Q: What is the target?

A: A response regulator transcription factor from the Terrabacteria group. Its site combines helices, loops and a little strand.

Q: Here is the target: MCAIAASRVLVVEDDGTVRGFLGRALESGGYVPVPVRTGEEALQVLHAQRGIAAALIDGLLPDMHGVRLADAILDSPKGQSVAICFVSGAVHDPKAGAGGVSALGKPVRVAELLTAVDALVQWRRGGGSPPDQRRAALRHLEQEFLVGP

And the starting minibinder: MKKLSKEKTKKLKAIRKEIMALKKQGASKKEMAKVLKKRLKENGLTKEEAVDFSVQQNHNMELPMLLKN

Where do they meet?

A: Around target F21 and R24, on a helix, and the target stretch from K106 to A111. All structures and effects described here are computed, not measured.

Q: The first trial is E48I+V51F+N58D+N69G. Binder E48 has no steady contact, V51 touches target F21, and N58 and N69 hydrogen-bond to target A111 and D15. Is binding lower or higher?

A: Far lower, as predicted, with no reliable pose. Crowding at target F21 or lost hydrogen bonds could contribute. The start remains the parent, which changes only when a variant beats it.

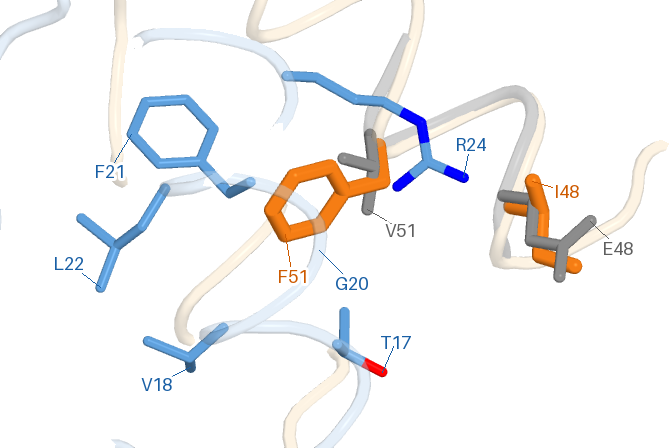
V51F and E48I overlaid on the parent's pose near target F21 and R24, with old side chains gray, new ones orange and target residues blue. Each close-up shows one of several predicted models, with close polar atoms joined by dashes; the text follows the consensus of the predictions, so the two can differ.

Q: Does N58Q+H59Y lose affinity? Binder N58 and H59 bond to the backbone of target A111 and V110.

A: Yes, predicted affinity falls sharply, and placement is uncertain. Glutamine may be too long to keep asparagine's bond.

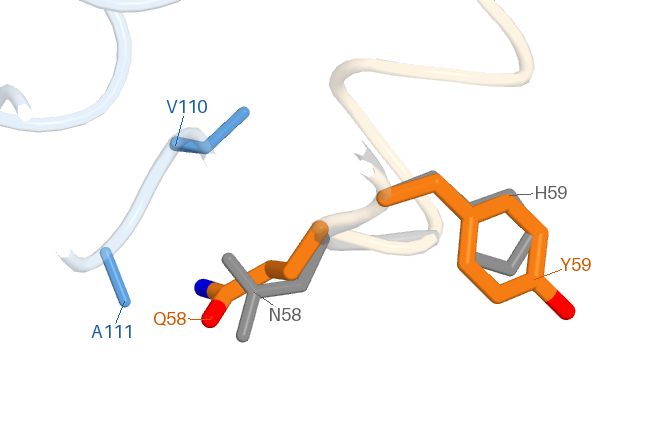
H59Y and N58Q beside target V110 and A111.

Q: Is E48I+E62R+K68N a gain-of-binding variant? Binder E48 is free, E62 grazes target P107, and K68 lies against target D15 and V18.

A: No, a large loss is predicted, without a clear pose. The new arginine might be repelled by target K106 and R109.

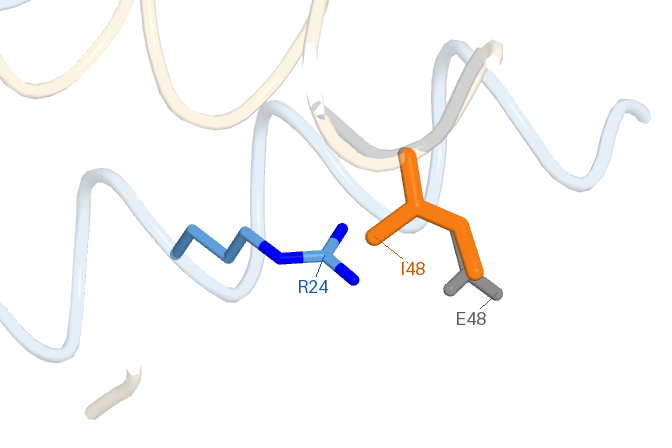
E48I overlaid on the parent's pose near target R24.

Q: How well does E48A+V51S+N60Q+L67Y bind? Besides the free E48, it changes binder V51 on target F21, N60 on target P107 and R109, and L67, which brushes target T17.

A: Probably far less well. No dependable pose emerges; small, polar serine may cover the aromatic ring poorly.

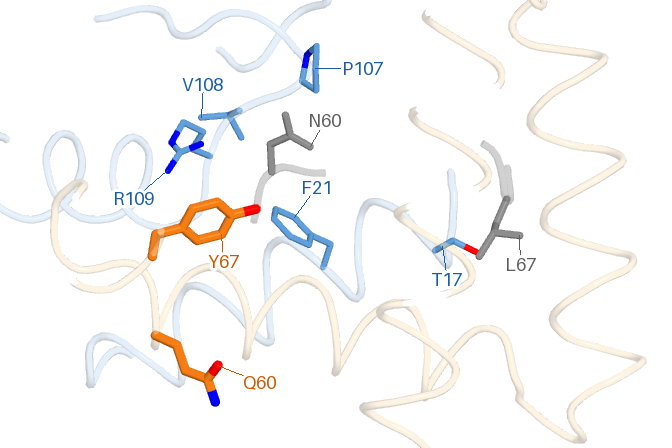
L67Y and N60Q overlaid on the parent's pose near target T17, P107 and R109.

Q: Is binding lower or higher after K13F+M61T? Binder K13 lacks steady contacts, while M61 nestles among target V18, F21, L22 and K106 to V108.

A: Much lower in the prediction, with docking unresolved. Threonine probably cannot fill that largely hydrophobic pocket.

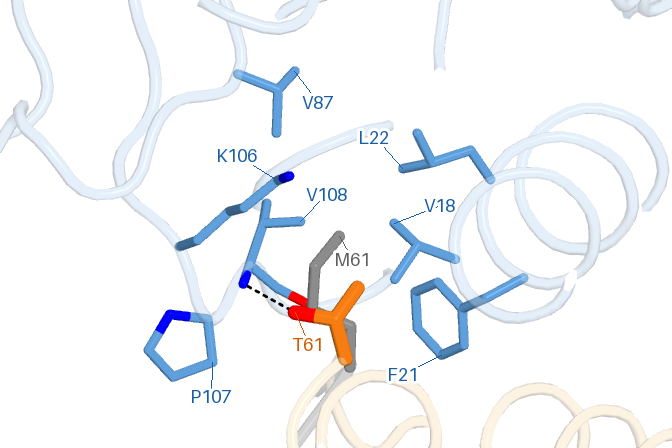
M61T among target V18, F21, L22 and V108.

Q: Does D52W+H59D+N60W+E62M lose affinity? Binder D52 forms a salt bridge with target R24; the others line target P107 to V110.

A: Yes, predicted affinity is lost. W52 rests on target R24 and W60 spreads along the target loop, but this apparently cannot repay losing the salt bridge and the backbone bond to target V110.

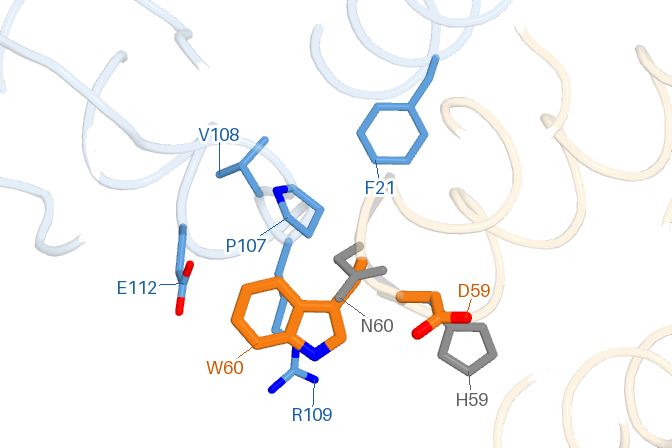
N60W and H59D near target P107, R109 and E112.

Q: Does N58Y+L67F count as a gain? Binder N58 bonds to target A111, and L67 skims target T17.

A: No, it loses modelled binding. F67 settles against target T17, but Y58 only brushes target R109. The missing hydrogen bond may outweigh the added packing.

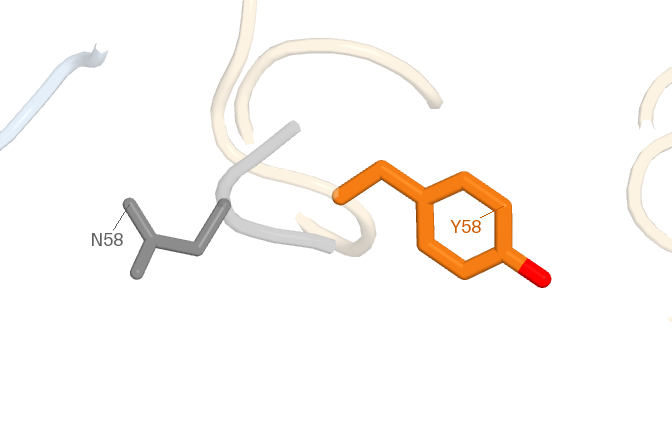
N58Y, with the parent overlaid on the new pose.

Q: How well does D52M+M61V bind, replacing the binder's salt bridge partner for target R24 and its pocket methionine?

A: Probably much less well. M52 finds no steady partner. V61 reaches only target V18 and F21, losing the backbone bond to target V108. Valine seems too short to span the pocket, though either replacement could be costly.

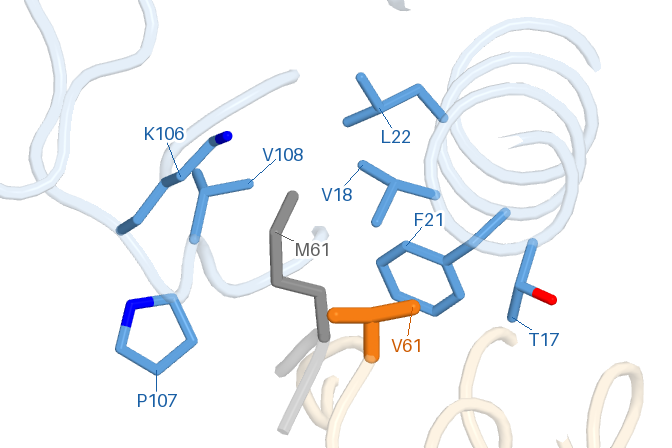
M61V among target V18, F21, L22 and V108.

Q: Does N60L+M61D+P64A lower or raise binding? Binder N60 meets target P107 and R109, M61 fills the pocket, and P64 touches target F21.

A: It greatly lowers predicted binding, leaving no credible pose. Burying aspartate's charge among hydrophobic residues is a likely penalty.

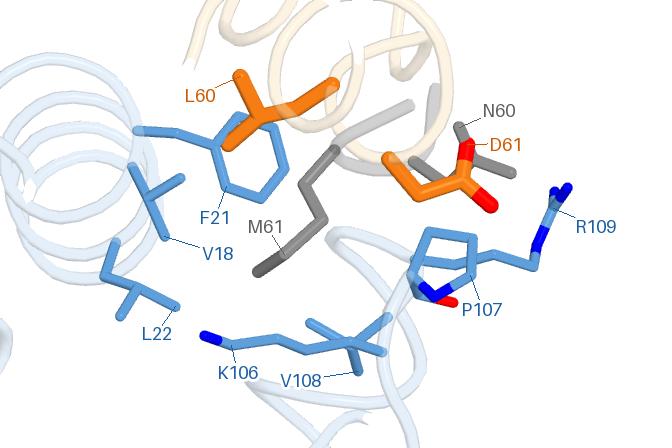
M61D and N60L overlaid on the parent's pose near target F21, P107 and R109.

Q: Does E48L+D52A+V55A+E62S lose affinity? Binder E48 and E62 contribute little contact, D52 pairs with target R24, and V55 covers target F21, R24 and A25.

A: Yes, a large loss is expected, and the pose is uncertain. The alanines plausibly remove both charge pairing and packing along the target helix.

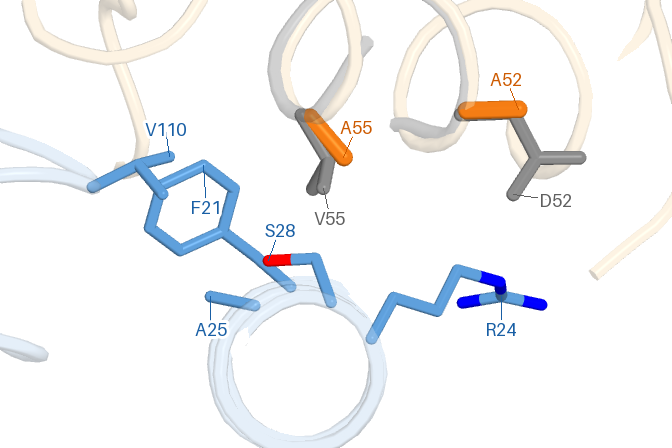
V55A and D52A overlaid on the parent's pose near target F21, R24 and A25.

Q: Should T46S+V51I+N60S be considered a gain? Binder T46 has no steady partner, V51 touches target F21, and N60 meets target P107 and R109.

A: Yes, it gains predicted binding and becomes the parent. I51 reaches target T17, F21 and R24, while S60 keeps only target R109 and binder N69 loses its hydrogen bond. Isoleucine's extra carbon may improve packing, though its effect is not isolated.

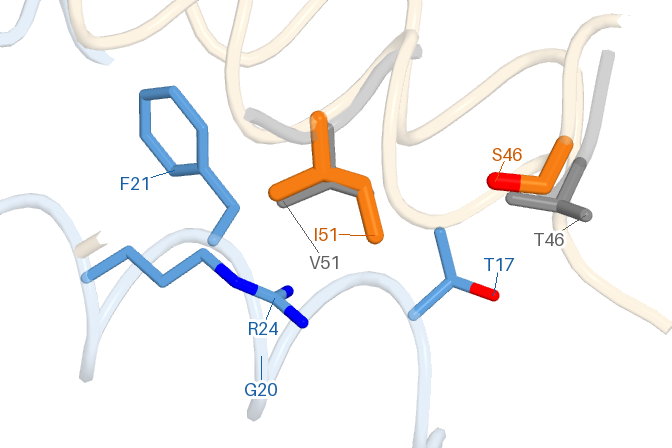
V51I and T46S with target T17, F21 and R24.

Q: After S60Q+M65Y, how well does it bind? Binder S60 touches target R109, and M65 lies on target K106 and P107.

A: Probably far less well, with no settled pose. Both replacements add bulk, which may crowd the target loop.

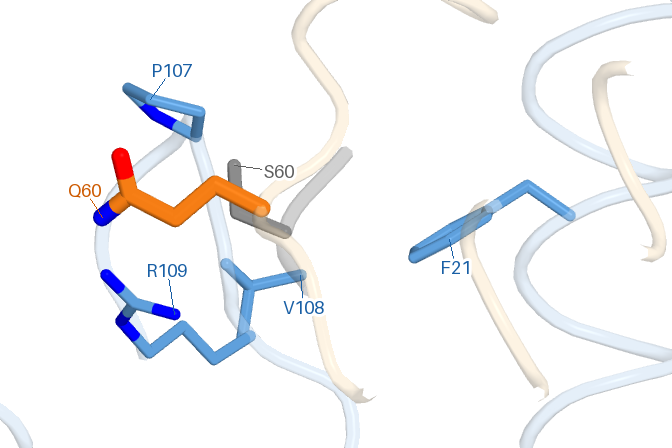
S60Q near target P107, V108 and R109.

Q: Is binding lower or higher after D52G+S60T, at the contacts with target R24 and R109?

A: Far lower, by prediction, and placement is unreliable. Glycine cannot form the salt bridge and may loosen the binder's third helix.

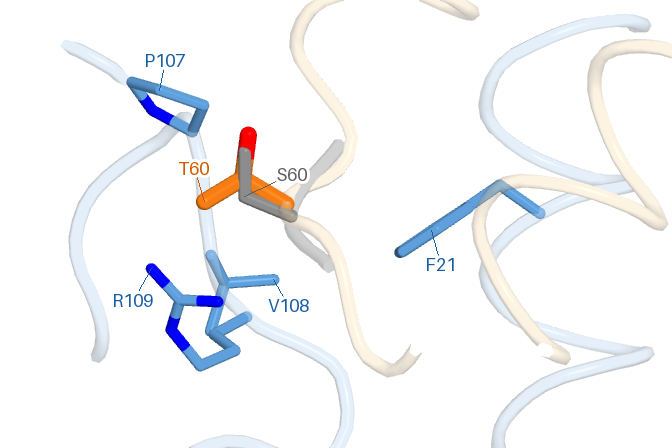
S60T near target P107, V108 and R109.

Q: Does E48D+V55G cost affinity? Binder E48 now grazes target R24, and V55 covers target F21, R24 and A25.

A: Yes, computed affinity drops steeply, without a trustworthy pose. Removing valine's side chain probably leaves a gap over the target helix.

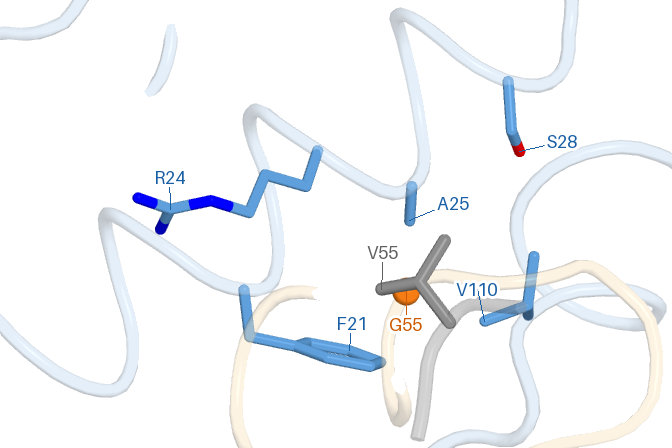
V55G facing target F21, R24 and A25.

Q: Is M32L+S54E+H59Y+P64V a gain-of-binding variant? Binder M32 lacks steady contacts, S54 and P64 touch target F21, and H59 bonds to target V110.

A: Yes, predicted binding improves, making this the parent. V64 covers target T17 as well as F21, which may help. L32 stays out of contact, and E54 only grazes the target. Y59 keeps the bond, which runs backbone to backbone. Since tyrosine is tolerated here, N58Q looks the likelier cause of the N58Q+H59Y loss.

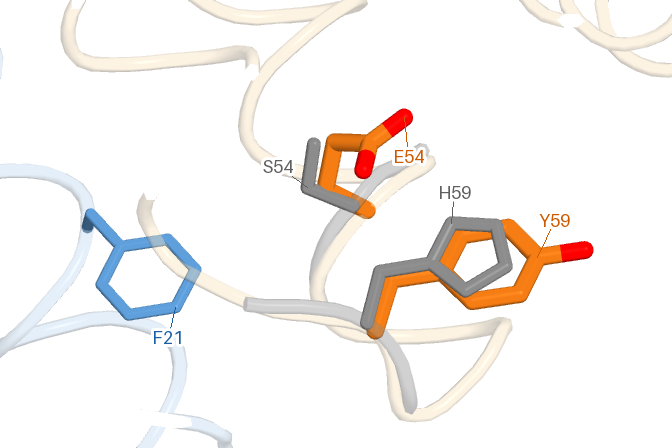
H59Y and S54E with target F21.

Q: How well does K2Y+I51E+V55M+S60L bind? Binder K2 is free, I51 and V55 cover target F21 and R24, and S60 meets target R109.

A: Probably much less well; no convincing pose appears. Charge beside the aromatic ring and extra bulk nearby could both disrupt packing.

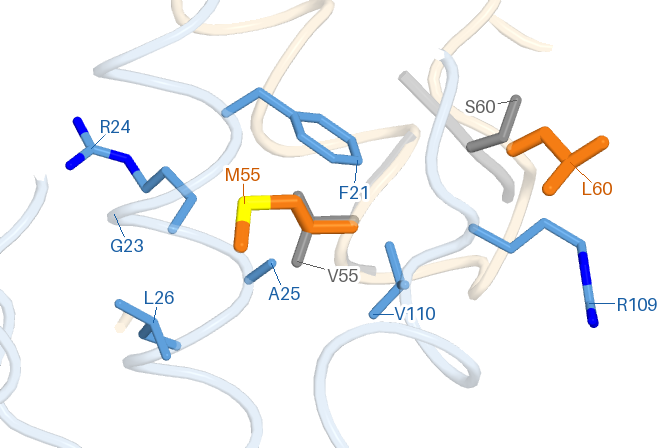
V55M and S60L overlaid on the parent's pose near target F21, A25 and R109.

Q: Is binding lower or higher after M20Y+N69D? Neither binder residue steadily touches the target in the parent.

A: Higher, as modelled, so both replacements are kept. Y20 has no steady contact and D69 merely brushes target D15, so the contacts do not explain the gain.

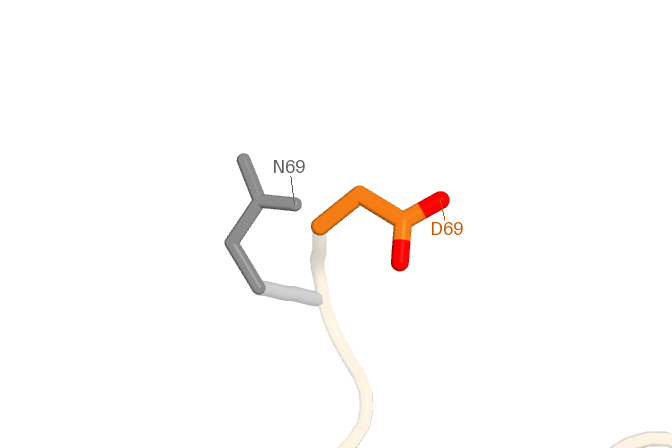
N69D on the binder.

Q: Which design is best overall?

A: The one carrying M20Y+M32L+T46S+V51I+S54E+H59Y+N60S+P64V+N69D. It has a confidently modelled interface and is predicted to bind far better than the start: MKKLSKEKTKKLKAIRKEIYALKKQGASKKELAKVLKKRLKENGLSKEEAIDFEVQQNYSMELVMLLKD

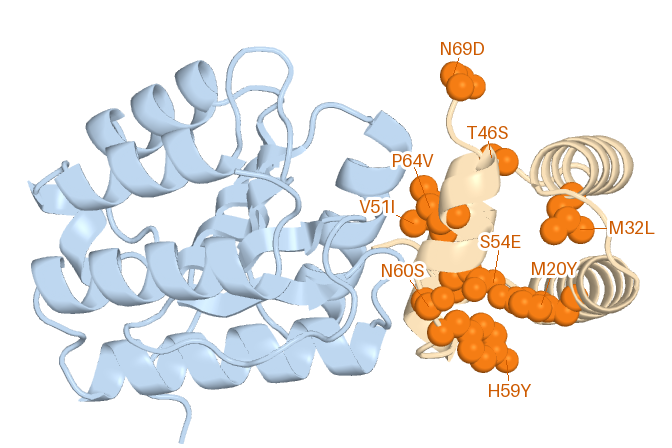
The final complex, with the target pale blue, the binder pale orange and changed side chains as orange spheres.

Q: What does this target want from a binder?

A: The predictions favor a long, flexible hydrophobic residue, methionine, at binder position 61, spanning the pocket between target helix and loop. Around target F21, they favor medium-sized hydrophobic side chains: binder I51, V55 and V64. Binder M65 covers target K106 and P107.

Polar contacts frame that core. Binder D52 pairs with target R24, N58 bonds to target A111, and the backbones of binder 59 and 61 bond to target V110 and V108. Small serine appears to suit binder position 60.

Because replacements come in groups, each preference is an inference. Still, the predictions argue against shortening or charging binder 61, removing the acid at 52, enlarging 58 or 60, putting polar residues at 51, and shrinking or lengthening the valine at 55.